# Editing a nanobody against a DUF2241 domain-containing protein

The target is a DUF2241 domain-containing protein: MASPTTTTPPASSGGGGTNLDDLIKTMNPTLDAEEYVFAELSLEAPHFAEFLGAVSKDVKMLFREKEAWTIILPKSAADREGLYYTFPCRQVTLNVHSSLEAVGFLAAITTRLAEKVNVGVNAISGYYHDHLFVPVGKEDAVMEELLSLAAEKA

The starting nanobody, numbered sequentially along its chain, is: QVQLVETGGGLVQPGGSLRLSCTASGFTFIIHGMNWVRQAPGKGLEWLSSISADGSSTTYADSVKGRFTISRDNAKNTLYLQMNSLQPDDTAVYFCAREAINEFYGVIDYWGQGTQVTVSS

A model of the two together, with the target as the first chain:
Amino acid sequence: MASPTTTTPPASSGGGGTNLDDLIKTMNPTLDAEEYVFAELSLEAPHFAEFLGAVSKDVKMLFREKEAWTIILPKSAADREGLYYTFPCRQVTLNVHSSLEAVGFLAAITTRLAEKVNVGVNAISGYYHDHLFVPVGKEDAVMEELLSLAAEKA
Amino acid sequence: QVQLVETGGGLVQPGGSLRLSCTASGFTFIIHGMNWVRQAPGKGLEWLSSISADGSSTTYADSVKGRFTISRDNAKNTLYLQMNSLQPDDTAVYFCAREAINEFYGVIDYWGQGTQVTVSS
Repeated sequence: MASPTTTTPPASSGGGGTNLDDLIKTMNPTLDAEEYVFAELSLEAPHFAEFLGAVSKDVKMLFREKEAWTIILPKSAADREGLYYTFPCRQVTLNVHSSLEAVGFLAAITTRLAEKVNVGVNAISGYYHDHLFVPVGKEDAVMEELLSLAAEKA
Repeated sequence: QVQLVETGGGLVQPGGSLRLSCTASGFTFIIHGMNWVRQAPGKGLEWLSSISADGSSTTYADSVKGRFTISRDNAKNTLYLQMNSLQPDDTAVYFCAREAINEFYGVIDYWGQGTQVTVSS
């Protein structure tokens, strides 16, 4: 009986290898100066289009859920309009061109932040870039860790 | 800045009428429900009337139903209170008040400075 050769696949080609490392090392994280919040607006709110017109240049995300619209916008705009909101946060942009096909990129980022900073962030994948919404008070620790992670992959 | 400015108060004889106006600025008026509230001398606040953001729904306190009419002109960012058959116990400071968005009933998050209405012979 021939000895079966059961070799572990080379580690160098395990999922997410070189392409993932390239995204991480070039992501160049930047921190937006503005404070944002997650606000809600009723799906039945009257004059929704006029409201969006009043705030549209400042809105970072508009997402329709079964219960309501979720809107990410500056805290000052939410206060001005009397919106109910939560999660005061800052925006970090990962300045790589996300192809939406990038396997494991956000998972690697969010896992690293959970392990090293003990923080949960809210990730939004845009057409061009991924963005992290980081709780106020954690932004400097997150930026430091992202820069460290990128340097590790250089 | 958010502003609500009431006008149209003054002295009126019993049985008379006044129309109060409240001009809104610094926020998106057309998406907020609006209210009128008054405070008589030495008394607490009394809610009088509410109107929905699009103006389609109005409610009134029993004390003013049939005599007062709330309305709004969303093109002018203005809220109105038509007050008829005024009596001395309608004497009060009248406030325009903004409802918070997505609140179920009458949660007020901003108030005007008020306008004095005095009903006396």

All structures and binding effects described here are computed, not measured.

## The CDR1 and CDR3 loops

The first step combines G26Y and I30Y in the binder's CDR1 with R98Y and N102H in CDR3, and the variant underperforms the starting design in silico. Neither design can be placed reliably on the target, so contacts cannot explain the difference. The start remains the parent sequence, the best design so far, on which each new step builds.

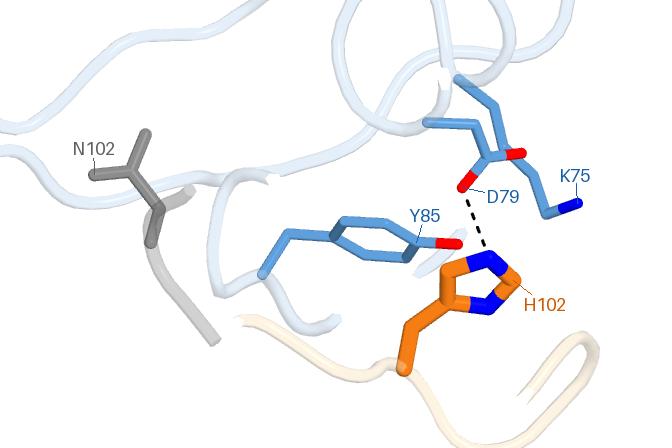
N102H near target Lys75, Asp79 and Tyr85, with the old binder laid onto the new pose, the old side chain gray, the new one orange and target residues blue. In every panel, a dashed line is a polar contact in that particular model; a bond that most other predictions lack is treated as absent in the text.

I30L, alone in CDR1, performs on a par with the parent sequence. Leucine is an equally greasy isomer of isoleucine, and the binding geometry remains uncertain with either. The binder keeps Ile30.

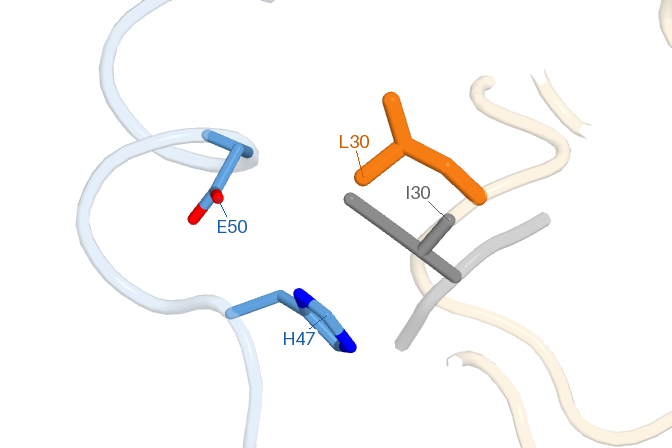
I30L beside target His47 and Glu50.

With A100M in CDR3, the design outperforms the parent sequence in silico. A credible complex now emerges, in which binder Met100 rests against target Tyr84. Methionine's long, flexible side chain plausibly reaches an aromatic surface that alanine cannot, helping to settle the loop. The edit is carried forward.

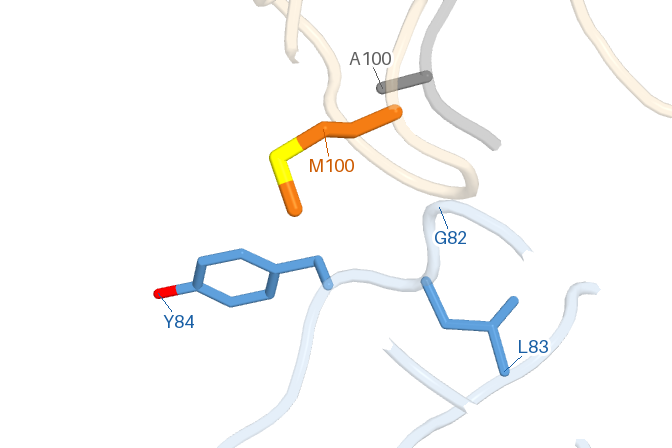
A100M with target Gly82, Leu83 and Tyr84.

## Around the target's Asp79 to Tyr84 stretch

The CDR3 edit R98N underperforms in silico. In the parent sequence, Arg98 hydrogen-bonds to the backbone of target Asp79 and Arg80, near the end of a helix, whereas Asn98 finds no lasting partner. The binder shifts: its Ile31, His32 and Met100 lose their packing against target His47, Gly82 and Tyr84, respectively. New contacts, from binder Thr28 to target Phe51 and from binder Phe104 to target Glu44 and Ala45, apparently do not compensate.

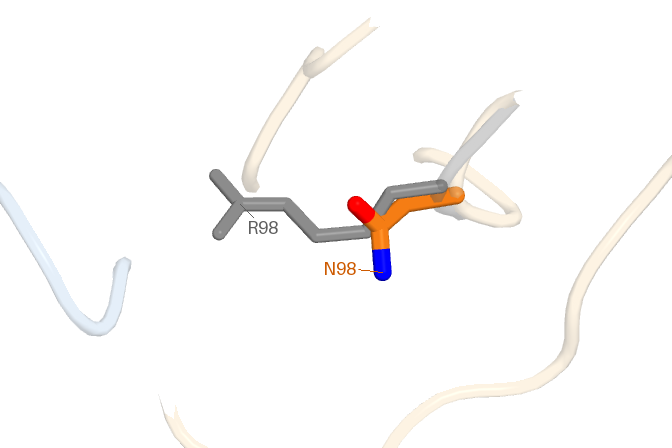
R98N, with the old binder laid onto the new pose and no target residue close enough to draw.

R98Q, at the same position, underperforms the parent sequence by a wide margin, and the complex no longer has a dependable geometry. Both amides can donate hydrogen bonds, but they are shorter than arginine and uncharged. Reach and positive charge therefore seem to matter, as would suit the exposed carbonyls at a helix end. Arg98 stays.

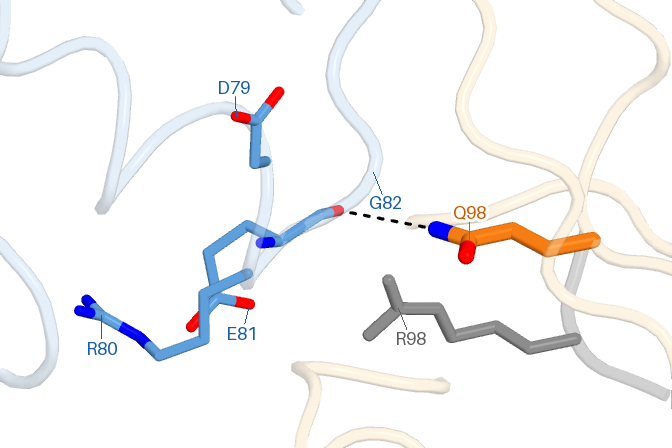
R98Q with target Asp79, Arg80, Glu81 and Gly82.

Pairing H32K in CDR1 with I101K in CDR3 gives a design that underperforms in silico. Before the edits, binder His32 hydrogen-bonds to the backbone of target Glu81 and lies against Gly82. Binder Ile101 forms backbone-to-backbone hydrogen bonds with target Gly82 and Tyr84 while nestling against Gly82 and Leu83. With the lysines, no reliable arrangement is found. Burying charge here may be costly, though neither edit is tested alone.

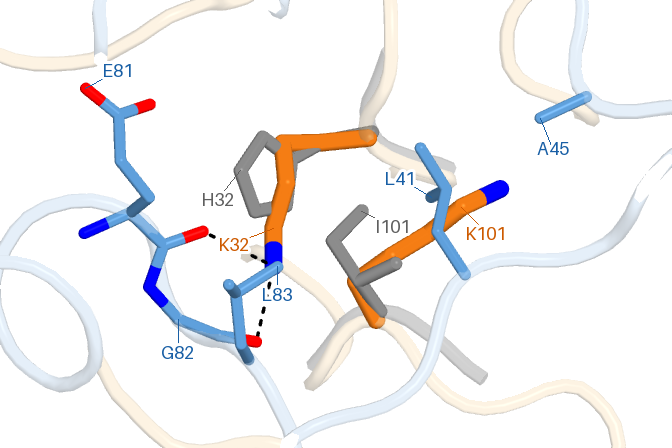
H32K and I101K among target Leu41, Ala45, Glu81, Gly82 and Leu83.

Next comes F27W in CDR1, which outperforms the parent sequence in silico. Binder Phe27 only grazes target Arg80 and Glu81, while Trp27 packs against Arg80. The larger indole probably closes a gap and offers a broad face to the arginine side chain. Trp27 joins Met100 in the parent sequence.

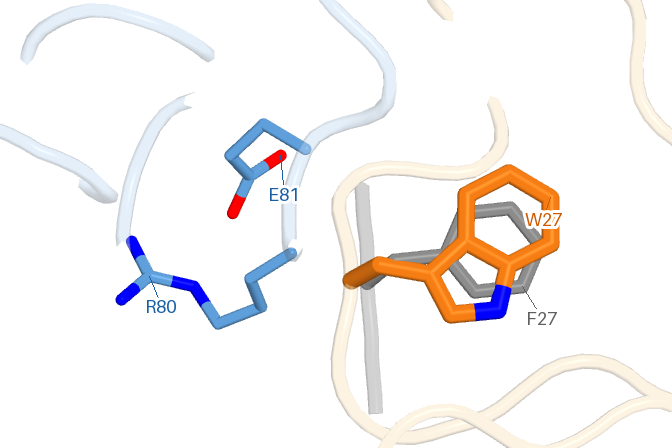
F27W beside target Arg80 and Glu81.

N102S in CDR3 leaves computed performance about level. Binder Asn102 makes marginal contact with target Glu40 and Tyr84, and the smaller serine settles against Tyr84. That contact brings no clear advantage, so the edit is not adopted at this step.

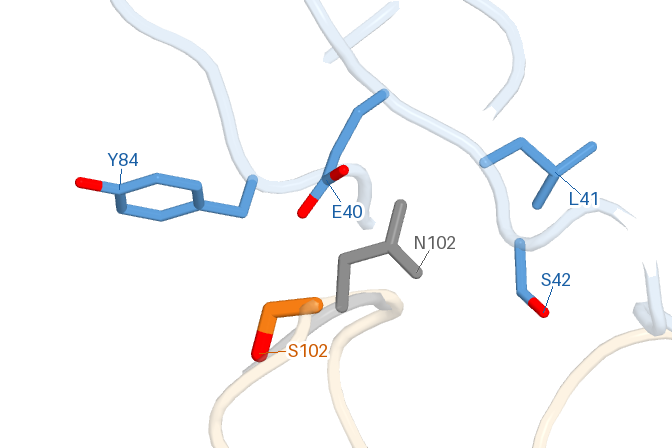
N102S with target Glu40, Leu41, Ser42 and Tyr84.

## Across the binder's loops

A step combining I30E, I31F and H32Q in CDR1 with N102I in CDR3 underperforms heavily in silico. In the parent sequence, Ile30 leans on target His47 and Glu50, Ile31 covers target Phe51, and His32 bonds to the target backbone, while Asn102 is peripheral. The variant has no trustworthy placement. A glutamate near target Glu50 could be repelled, and a phenylalanine could crowd its neighbours, but these effects cannot be separated.

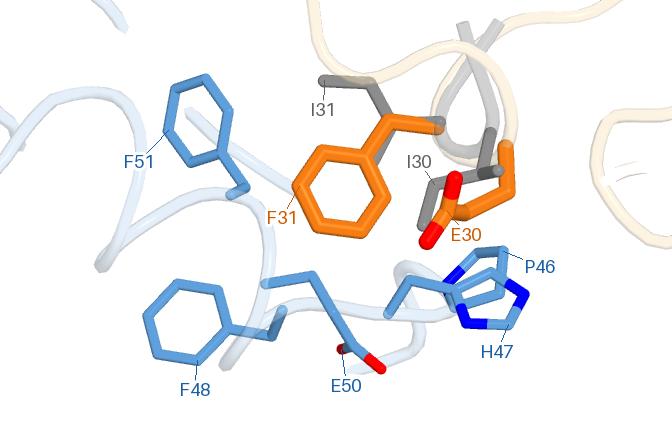
I31F and I30E near target His47, Glu50 and Phe51, with the variant laid onto the earlier design's pose.

I31P in CDR1, together with R98N, I101V and D109E in CDR3, also greatly underperforms the parent sequence, leaving the binding mode unresolved. The set removes binder Arg98, whose replacement is already unfavorable alone, and puts a backbone-restricting proline where Ile31 meets target Phe51. The other edits are chemically milder, trimming Ile101 beside target Leu83 and lengthening Asp109, which just brushes target Gly82. Their individual effects are unknown here.

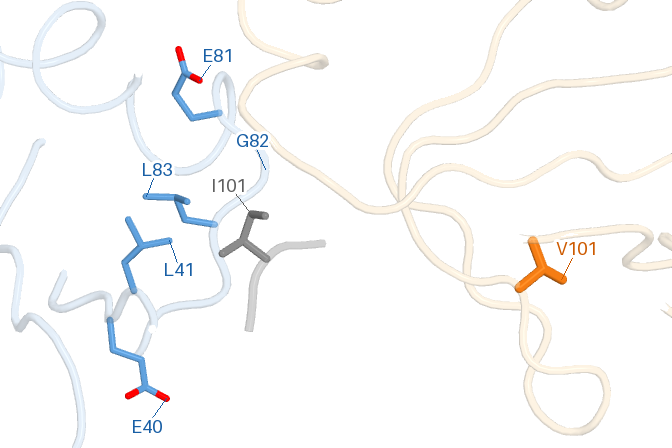
I101V near target Leu41, Gly82 and Leu83, with the variant laid onto the earlier design's pose.

The combination of W27F, H32N, I101V and N102S underperforms in silico. Much of the interface survives: binder Val101 keeps the backbone bonds to target Gly82 and Tyr84, Ser102 meets target Tyr84, and Asp54 gains contact with target Pro46. In CDR1, however, Phe27 rests on target Glu81 instead of Arg80, and Asn32 keeps the bond to the Glu81 backbone but loses the packing on Gly82. The CDR1 edits are reasonable suspects, particularly since one undoes an earlier gain.

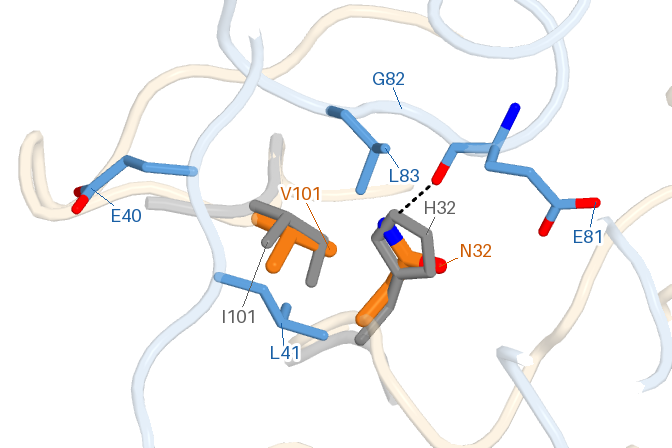
I101V and H32N with target Glu40, Leu41, Glu81, Gly82 and Leu83.

T28K, A53W, I101F and D109L span all three CDRs, and together they underperform severely in silico. Binder Thr28 ordinarily hydrogen-bonds to target Glu81 through both backbone and side chain, and Ile101 fits against target Leu83. Binder Ala53 and Asp109 only skim target Pro46 and Gly82, respectively. The variant cannot be positioned with confidence. Added bulk or the missing threonine hydroxyl may be responsible, and the parent sequence stands.

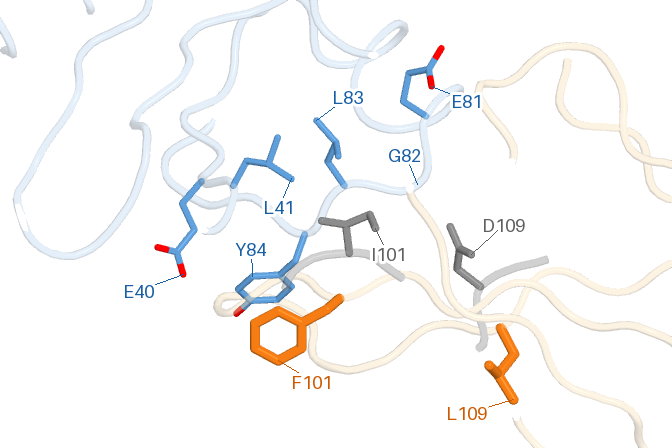
I101F and D109L near target Gly82, Leu83 and Tyr84, with the variant laid onto the earlier design's pose.

## The middle of CDR3

With E103L and F104H, the binder outperforms the parent sequence in silico. Neither Glu103 nor Phe104 has a persistent partner beforehand. Now Leu103 lies across target Glu40, Leu41 and Ser42, and His104 hydrogen-bonds to Glu40. Removing a negative charge near that glutamate, adding nonpolar surface and supplying a polar partner could all help. Neither edit can claim the gain alone, and both are carried forward.

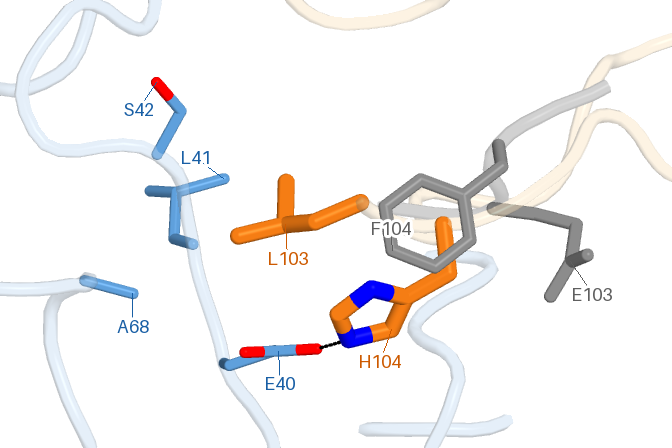
E103L and F104H with target Glu40, Leu41, Ser42 and Ala68, the old binder laid onto the new pose.

## CDR1 and CDR3 along the target's helices and loops

The reversion W27F underperforms in silico. The packing of binder Trp27 against target Arg80 dwindles to a glancing contact with Arg80 and Glu81. This isolated edit supports the view that the larger ring is useful even with the altered CDR3, so tryptophan stays.

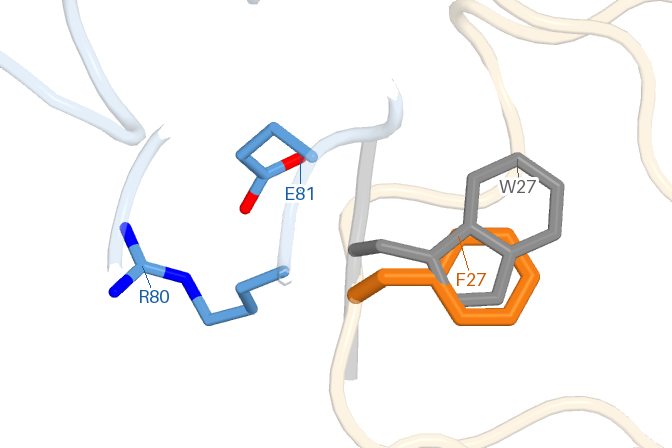
W27F next to target Arg80 and Glu81.

M100L roughly matches the parent sequence in silico. Binder Met100 touches target Tyr84, whereas Leu100 spreads over Gly82, Leu83 and Tyr84, and binder Ile101 adds contact with Gly82. A wider footprint need not improve predicted binding, and either hydrophobic residue seems adequate. The parent sequence is unchanged.

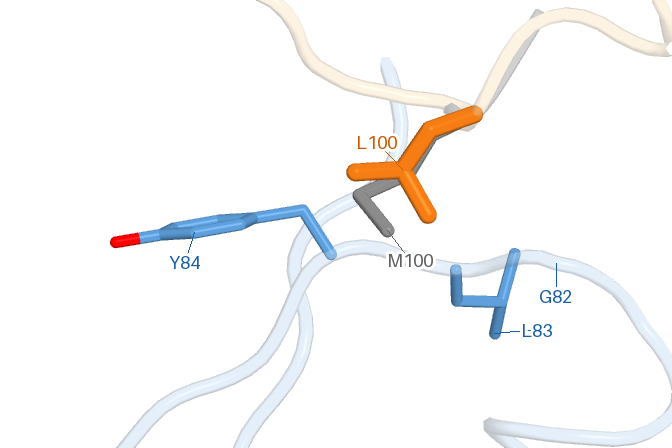
M100L with target Gly82, Leu83 and Tyr84.

After H32T, the design underperforms in silico. Binder His32 bonds to the backbone of target Glu81 and covers Gly82, but threonine scarcely reaches Glu81. Binder Thr28 also loses target Phe51, although Trp27 picks up contact with Glu81. The short, branched side chain probably cannot span the distance that the imidazole does, and His32 is retained.

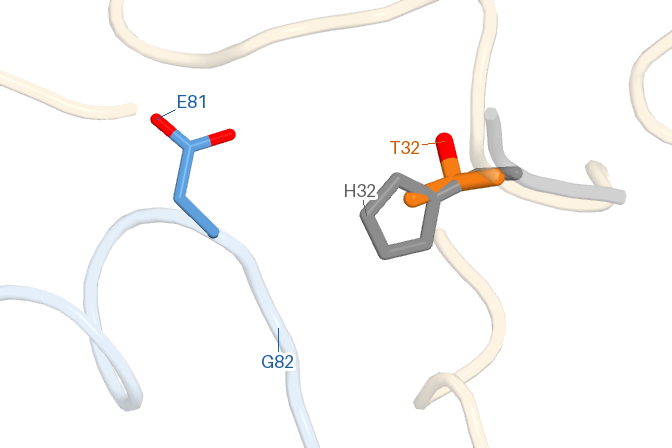
H32T beside target Glu81 and Gly82.

I31L, one position earlier, underperforms the parent sequence as well. Both isomers contact target His47 and Phe51, so the visible differences lie elsewhere. Binder Ile101 loses its backbone bond to target Tyr84, while binder Thr28 and Leu103 part from target Phe51 and Ser42. In exchange, binder Met100 and Ile101 reach target Gly82 and Phe51, and binder Asn102 bonds to the backbone of target Glu40. Altered branching may nudge the whole interface into a less favorable fit. Ile31 stays.

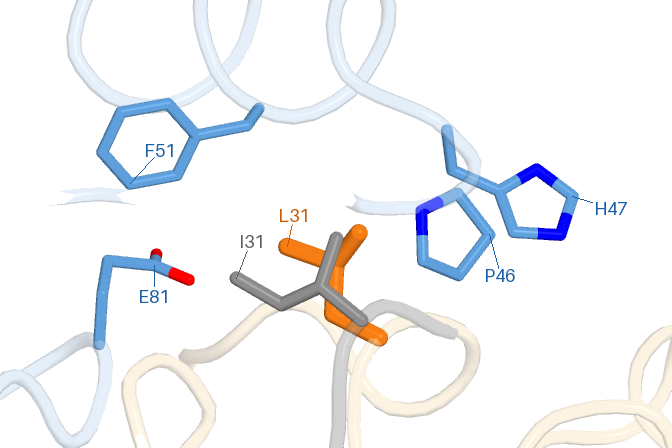
I31L among target Pro46, His47, Phe51 and Glu81.

M100L, I101V, N102S and G106K, all in CDR3, together outperform the parent sequence in silico and are kept. Binder Leu100 extends over target Gly82, Leu83 and Tyr84, Val101 and Ser102 preserve their predecessors' contacts, and Lys106, like the glycine, has no stable partner. Binder His104 and Tyr105 now gather against target Tyr84, while Ile31 loses target His47. M100L and N102S were each about neutral alone, so the gain may come from the other edits or from a joint reshaping of the loop.

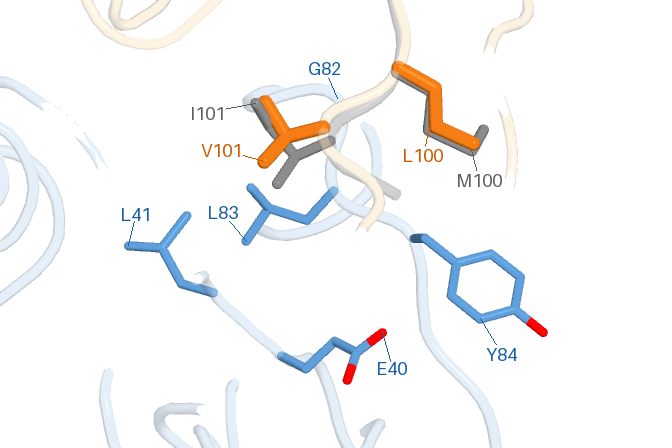
I101V and M100L with target Glu40, Leu41, Gly82, Leu83 and Tyr84.

## The whole interface

This last design is the best overall and far outperforms the start in silico, with a confidently predicted interface. It differs from the start by F27W, A100L, I101V, N102S, E103L, F104H and G106K.

Its sequence is: QVQLVETGGGLVQPGGSLRLSCTASGWTFIIHGMNWVRQAPGKGLEWLSSISADGSSTTYADSVKGRFTISRDNAKNTLYLQMNSLQPDDTAVYFCARELVSLHYKVIDYWGQGTQVTVSS

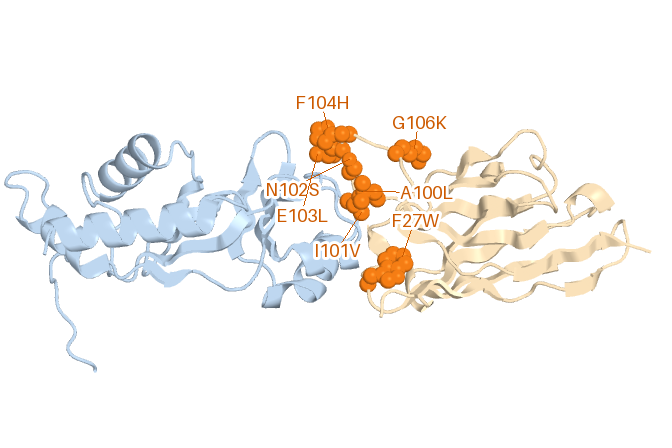
The final complex, with the target pale blue, the binder pale orange and side chains that differ from the start as orange spheres.

The predictions favor a binder that satisfies the target's backbone from Asp79 to Tyr84. Binder Arg98 and His32 do this with side chains that shorter replacements do not match, while position 101 uses its own backbone and carries isoleucine or valine against target Leu83. Methionine or leucine suits binder position 100 beside target Tyr84, which binder Ser102, His104 and Tyr105 also surround. Near target Glu40, the favored pairing is a nonpolar Leu103 with a hydrogen-bonding His104.

In CDR1, the best design keeps Thr28 bonded to target Glu81, an aliphatic residue at position 30 against target His47 and Glu50, and isoleucine at 31 against target Phe51. Tryptophan is preferred to phenylalanine at 27, although in the final model it is framework Val2 that packs against target Arg80.

The predictions argue against amides at binder position 98, threonine at 32 and even leucine at 31. They also suggest caution with charged or bulky residues at 101, though that evidence comes only from combined edits.